# Side-chain changes in a minibinder for an HNH endonuclease

The target is an HNH endonuclease from Cytophagales.

Target sequence: MPIDLKLYHPKWSLISRLVRYRRAGNKCEWCGAPNGQVVARGTGRDAGTYMLSGGQVFDATNGKALGRRDNYVARAHVKIILTVAHLDQDPGHNRFHNLAALCQRCHLNYDRWDNYRRRFHKGQFSLAL

Starting binder: MSQEELLRELEEMMADVGRNKARVRDRIEELAEKDPKPSGAAMIFMMARMQTEELAEREEAIDRLFDELE

In silico complex, binder last:
Amino acid sequence: MPIDLKLYHPKWSLISRLVRYRRAGNKCEWCGAPNGQVVARGTGRDAGTYMLSGGQVFDATNGKALGRRDNYVARAHVKIILTVAHLDQDPGHNRFHNLAALCQRCHLNYDRWDNYRRRFHKGQFSLAL
Amino acid sequence: MSQEELLRELEEMMADVGRNKARVRDRIEELAEKDPKPSGAAMIFMMARMQTEELAEREEAIDRLFDELE
Repeated sequence: MPIDLKLYHPKWSLISRLVRYRRAGNKCEWCGAPNGQVVARGTGRDAGTYMLSGGQVFDATNGKALGRRDNYVARAHVKIILTVAHLDQDPGHNRFHNLAALCQRCHLNYDRWDNYRRRFHKGQFSLAL
Repeated sequence: MSQEELLRELEEMMADVGRNKARVRDRIEELAEKDPKPSGAAMIFMMARMQTEELAEREEAIDRLFDELE
């Protein structure tokens, strides 16, 4: 699993910092989960959500605030680690619009979106309306 | 322009793009309340981000400014 640093862009540490810290505000760009914090991942009645240590609950897909919940049913407590994903899966394509700072869960969900997008390619779906 | 001044301007522009993306995300959250599957809001957010001309133009300007660091 070790990454050969010779394959990375010479300024990758700067690029990664700008995306994670400055653009993303140190939070997952999809669900808002805060980098470096331990959050609870919900299950049962709290499935599809995460809860911060202060008790605020969020939708795990879109980051919508869902208020506070007592007796939150947690599946696990996980430390959020932001990584920068190349959205076209090309590590040489370092334009900032091709990069996203994502938590572990949203990174996994990216594979599902990429599969859906390929199928949608021929359906002419567009948000550029 | 010095390299330090160029980097400072780049960081300010990156933070501004981040704030604008947060506004778009808020609108996507409103849309996602209606229908989508668990991953649907992420898809809508990515599509809106990719389709917003103003954000694309800002990110292009950031790329040009970053290229000047070389």

All structures and outcomes here come from computer predictions, not from measurements.

## Helix 1 and its neighbors

Q: What do M14L and K21M, both in helix 1, do to the starting binder?

A: They are predicted to improve binding greatly. The binder's L14 keeps methionine's packing against target L18, R23 and F96, though not V19 or R22. K21 sat near target R23, so neutral methionine plausibly relieves repulsion between positive charges. Binder L55 also settles against target R23 and H97. Either change could be responsible, and both carry forward in the running best.

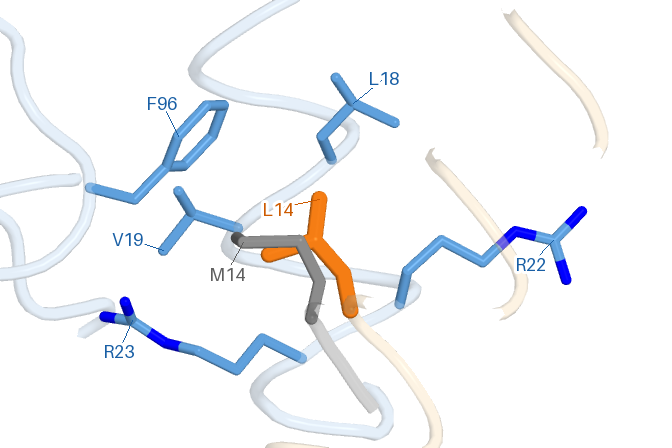
M14L beside target L18, V19, R22, R23 and F96, with the old side chain gray, the new one orange and target residues blue. Dashes in these pictures mark polar contacts in a single prediction; the discussion ignores those that don't recur across predictions.

Q: How do I44R and A56L, in helix 2, compare with the running best?

A: Predicted affinity is lower. The binder shifts, and although L56 rests against target H97, R44 loses isoleucine's packing on target N109 and Y110. A long, charged side chain may fit that surface poorly.

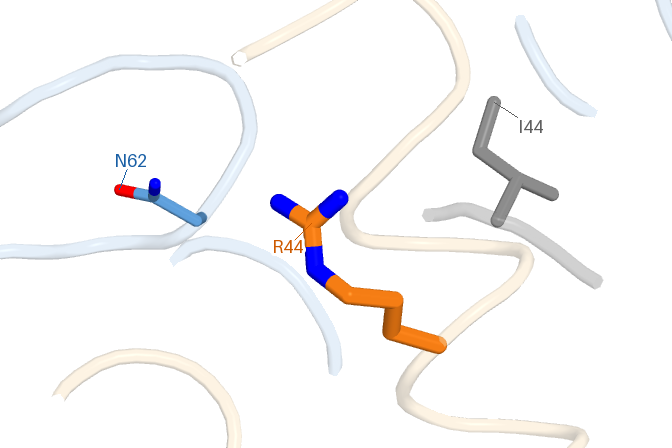
I44R near target N62, with the old binder superimposed on the new pose.

Q: What happens with E11I and I44A?

A: They are predicted to destabilize the complex severely, leaving no reliable binding arrangement. Isoleucine cannot form binder E11's salt bridge to target R22, and alanine offers target N109 and Y110 less surface. Either loss could matter.

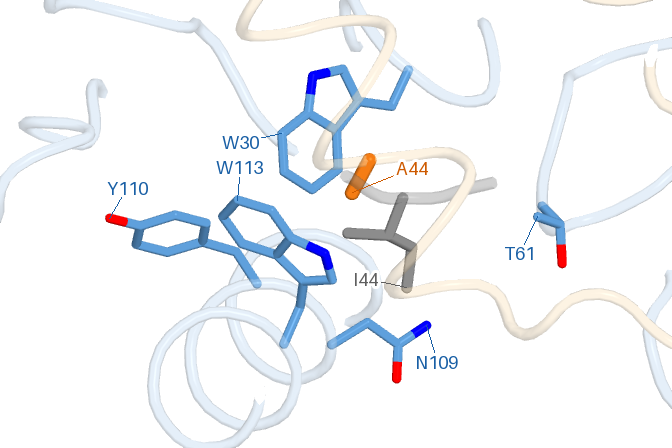
I44A with target W30, T61, N109, Y110 and W113.

Q: And if E11I is paired with D63Q, in helix 3?

A: Predicted affinity is far lower, and the binder cannot be placed with confidence. The mutant removes the negative charges that paired with target R22 and R95. E11I has now appeared in two large losses, which makes it a suspect without isolating it.

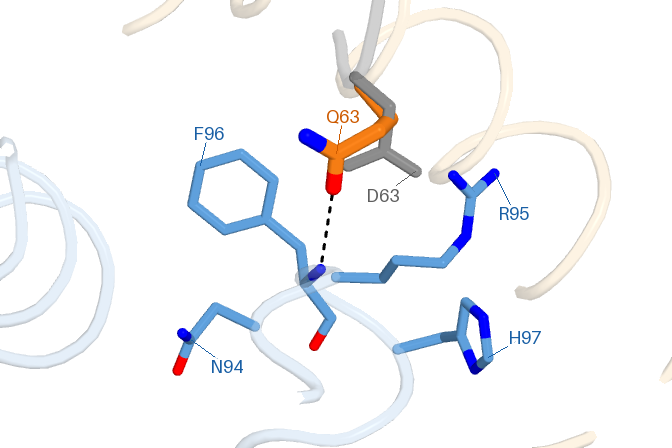
D63Q with target N94, R95, F96 and H97.

Q: What is the effect of A15E in helix 1 with I44S, M50K and Q51Y in helix 2?

A: The predicted effect is negative. E15 adds a salt bridge to target R22, but S44 leaves target N109 and Y110. Y51 trades hydrogen bonds with target E29, W30 and the L99 backbone for one with R23, while position 50 makes no lasting contact either way. Binder F45 also loses target D114 and R117, so the losses along helix 2 may outweigh the new charge pair.

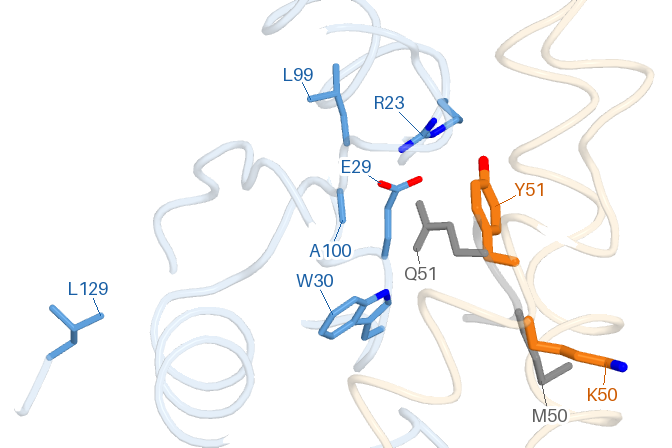
Q51Y and M50K with target R23, E29, W30, L99, A100 and L129.

Q: How does a mutant with E11Q, G18Y, M43S and F66I fare?

A: It is expected to reduce affinity sharply, and no dependable pose emerges. Glutamine resembles glutamate but lacks the charge to pair with target R22. The mutant also removes a ring lying against target L14, I15, L18 and F96, adds bulk near target R23, and shortens a side chain near target T61. These effects cannot be separated.

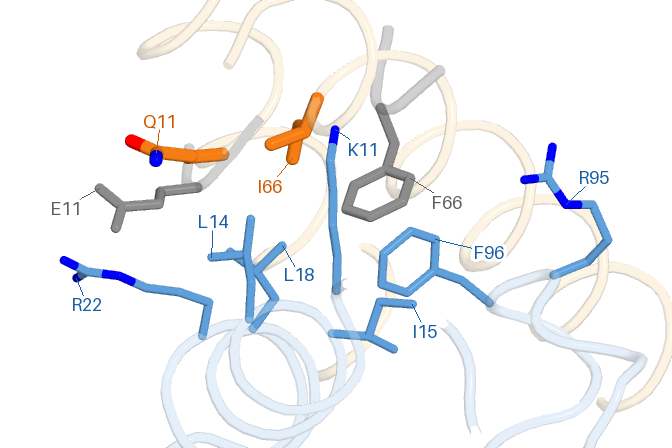
F66I and E11Q superimposed on the earlier pose, with target K11, L14, I15, L18, R22, R95 and F96.

Q: What about R25N in helix 1 and L69M in the tail?

A: The pair is predicted to impair binding. Asparagine, probably too short, loses arginine's hydrogen bond to the backbone of target W30. M69 keeps the bond to target K11, which uses the binder's backbone and needs no particular side chain.

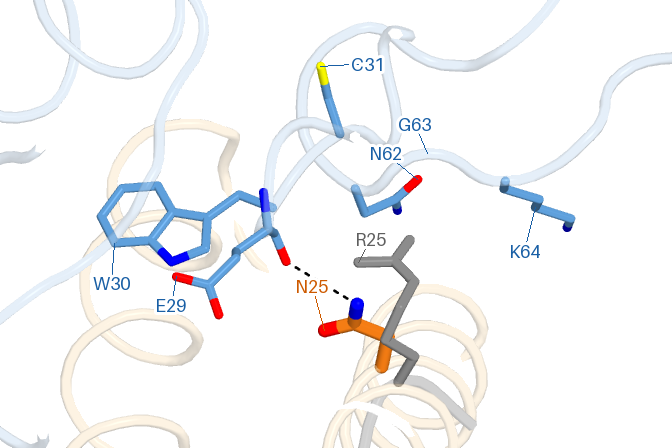
R25N with target E29, W30, C31, N62, G63 and K64.

## Helix 2 and the flanking contacts

Q: What does I44A do alongside E59D, in helix 3?

A: Predicted affinity drops. A44 still touches target N109 and Y110, adding W30, and D59 hydrogen-bonds to target H97. However, binder F45 loses target Y110, D114 and R117. One reading is that I44 helps seat its aromatic neighbor.

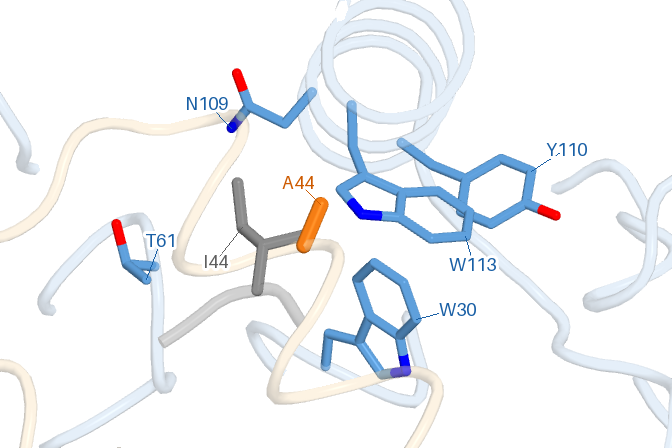
I44A with target W30, T61, N109, Y110 and W113.

Q: How do A41V, I44L, M47K and E70D affect the complex?

A: They are predicted to destabilize it greatly. The binder moves: V41 leaves target W113, L44 and K47 find no stable partners, and binder F45 swaps its aromatic neighbors for target W30. D70 gains a backbone hydrogen bond to target K11. M47 had rested on target W30, T61 and N62, where a charge may be unwelcome.

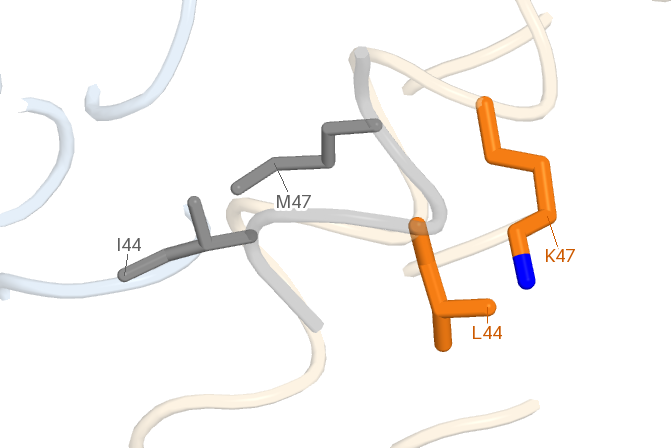
I44L and M47K, with the old binder superimposed on the new pose and no target residue near enough to draw.

Q: What follows from A15K in helix 1 and D67N near the tail?

A: The predicted effect is strongly negative. K15 puts a positive charge beside target R22, and N67 gives up aspartate's salt bridge to target R95. Both plausibly worsen the match with these arginines.

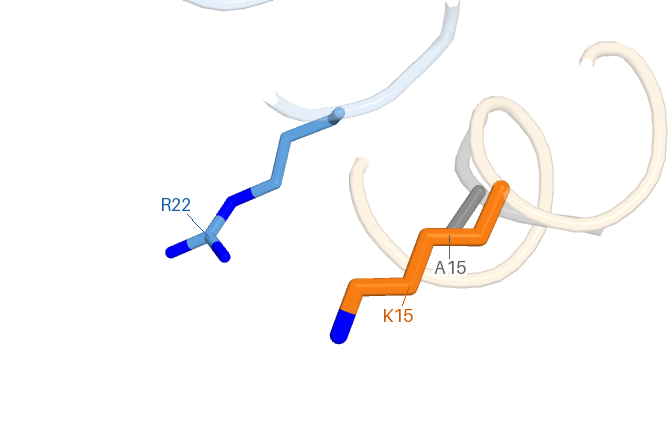
A15K beside target R22.

Q: What do F45E, R49P, Q51G and L55H do to helix 2's interface?

A: They are predicted to impair binding severely, and no trustworthy pose remains. F45 had nestled among target Y110, W113, D114 and R117, Q51 supplied hydrogen bonds, and L55 lay against target R23 and H97. Besides disturbing these, the mutant introduces proline and glycine, which tend to weaken helices.

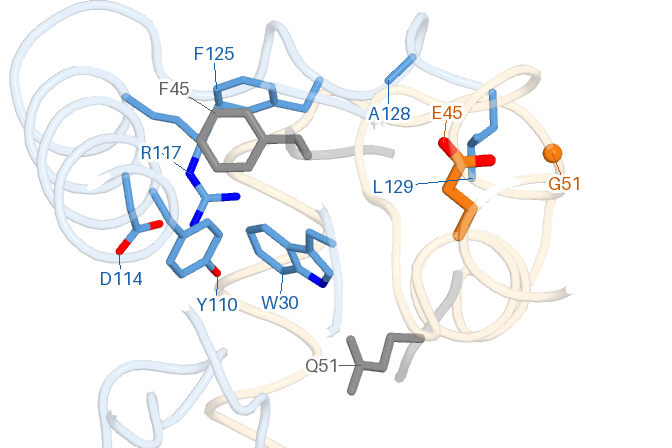
F45E and Q51G superimposed on the earlier pose, with target W30, Y110, D114, R117, F125, A128 and L129.

Q: How do L69F and E70I, in the tail, turn out?

A: They are expected to reduce affinity. F69 meets target L14 and I70 meets target K11, but position 69's backbone hydrogen bond disappears, as does binder D63's salt bridge to target R95. The extra hydrophobic contact apparently fails to compensate.

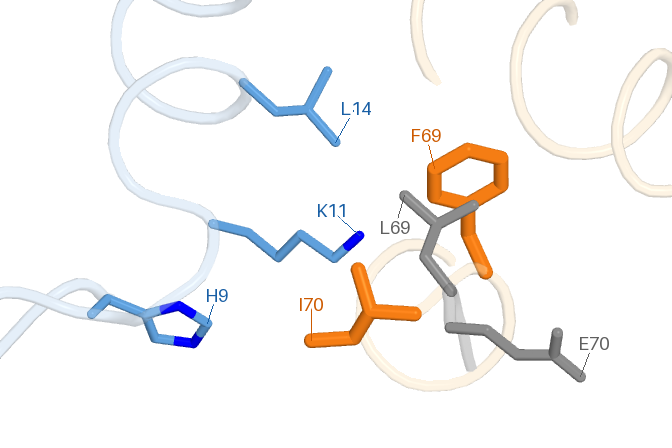
L69F and E70I with target H9, K11 and L14.

Q: What is the outcome of I44M and R49Y, both in helix 2?

A: Predicted affinity falls steeply, with no convincing placement of the binder. Flexible methionine replaces the branched side chain at target N109 and Y110, while R49 had only grazed target L129. The old contacts do not explain so large a loss.

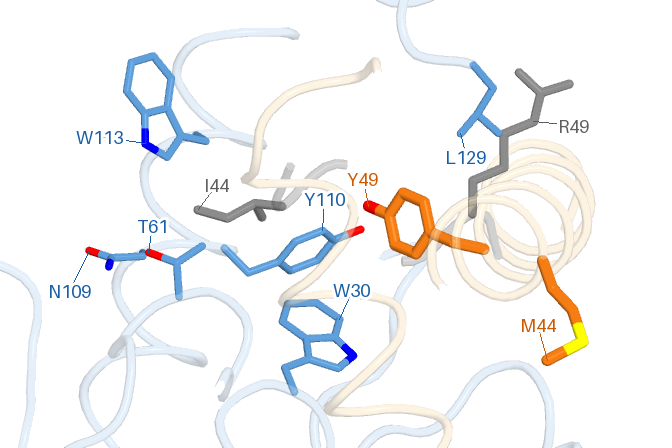
I44M and R49Y superimposed on the earlier pose, with target W30, T61, N109, Y110, W113 and L129.

## Around target R23, W30 and F96

Q: What results from E29A, Q51H, D63Q and F66L, spread across the three helices?

A: The combination is predicted to stabilize the complex. H51 keeps hydrogen bonds to target W30 and the L99 backbone and adds packing on L87 and A100, suggesting that a small polar ring suits this site. A29 touches target N62 instead of K64. L66 covers less than phenylalanine but makes a backbone hydrogen bond to target K11. Q63 stays against target R95 without a salt bridge, while binder E59 now pairs with that arginine. D63Q is thus tolerable here, adding to the suspicion of its earlier partner, E11I. No single change can be credited, and all four join the running best.

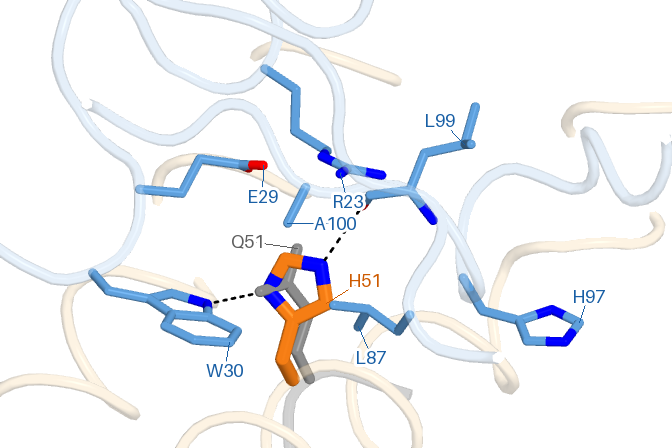
Q51H with target R23, E29, W30, L87, H97, L99 and A100.

Q: What do E59D and I62A, in helix 3, do to this running best?

A: Predicted affinity is essentially unchanged, so neither is kept. D59 gives up hydrogen bonds to target F96 and H97 and moves its salt bridge from R95 to R23. A62 still touches target F96, and binder Q63 now bonds to that residue's backbone. Gains and losses appear to cancel.

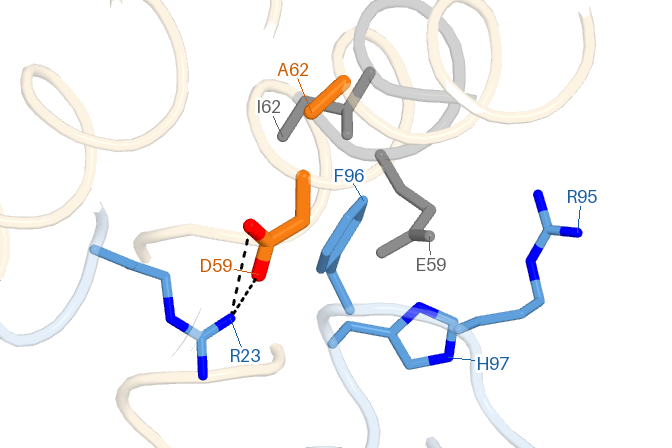
E59D and I62A with target R23, R95, F96 and H97.

Q: And I62A with A32Q, in helix 1?

A: The predicted effect is negative. Position 32 only brushes target N62, before and after, and A62 remains on target F96. Binder E59 turns toward target R23, losing hydrogen bonds to the F96 backbone and H97. The previous mutant rearranged similarly at no cost, so the contacts leave the difference unexplained.

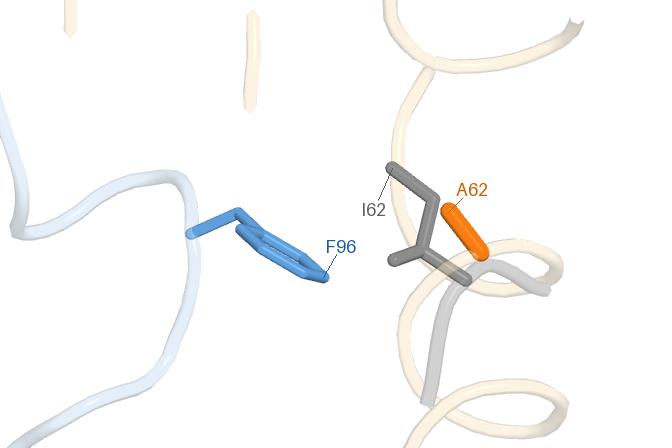
I62A beside target F96.

Q: How do V17Q in helix 1 and A42E in helix 2 compare?

A: They are expected to enhance affinity, and both enter the running best. Q17 keeps valine's packing on target R23 and adds a hydrogen bond, as an amide oxygen readily does with arginine. E42 reaches target L127, which alanine did not. Either or both may contribute.

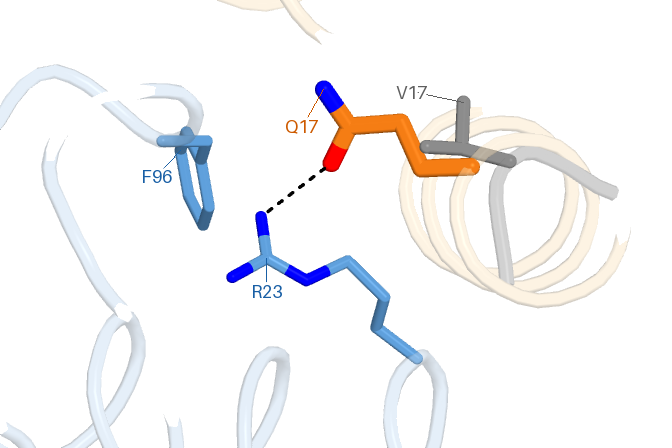
V17Q with target R23 and F96.

## What this target wants

The best design overall carries M14L, V17Q, K21M, E29A, A42E, Q51H, D63Q and F66L, and its predicted affinity is far higher than the starting binder's.

Final binder: MSQEELLRELEEMLADQGRNMARVRDRIAELAEKDPKPSGAEMIFMMARMHTEELAEREEAIQRLLDELE

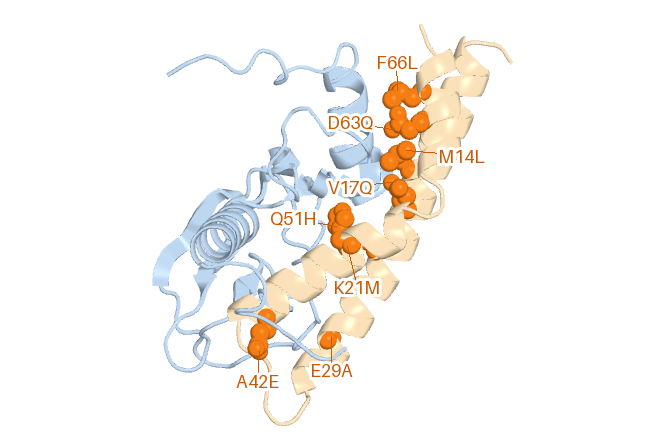
The final complex, with the target pale blue, the binder pale orange and side chains that differ from the start as orange spheres.

Because changes came in groups, these preferences are inferences. In helix 1, the predictions favor acidic E11 opposite target R22, hydrophobic L14 against target R23 and F96, a hydrogen-bond acceptor at 17, and long R25 reaching target E29 and W30.

In helix 2, they favor branched I44 on target N109 and Y110, aromatic F45 among target Y110, W113 and F125, and uncharged M47 by target W30. Histidine at 51 offers both hydrogen bonds and packing, and leucine suits 55. In helix 3, they favor an acid at 59 near target R95 to H97, while accommodating glutamine at 63 and leucine at 66.

The predictions argue against positive charges at 15 or 21, a bulky hydrophobic tail and helix breakers in helix 2. Every mutant that replaced E11 or I44 had lower predicted affinity, so both are best left in place.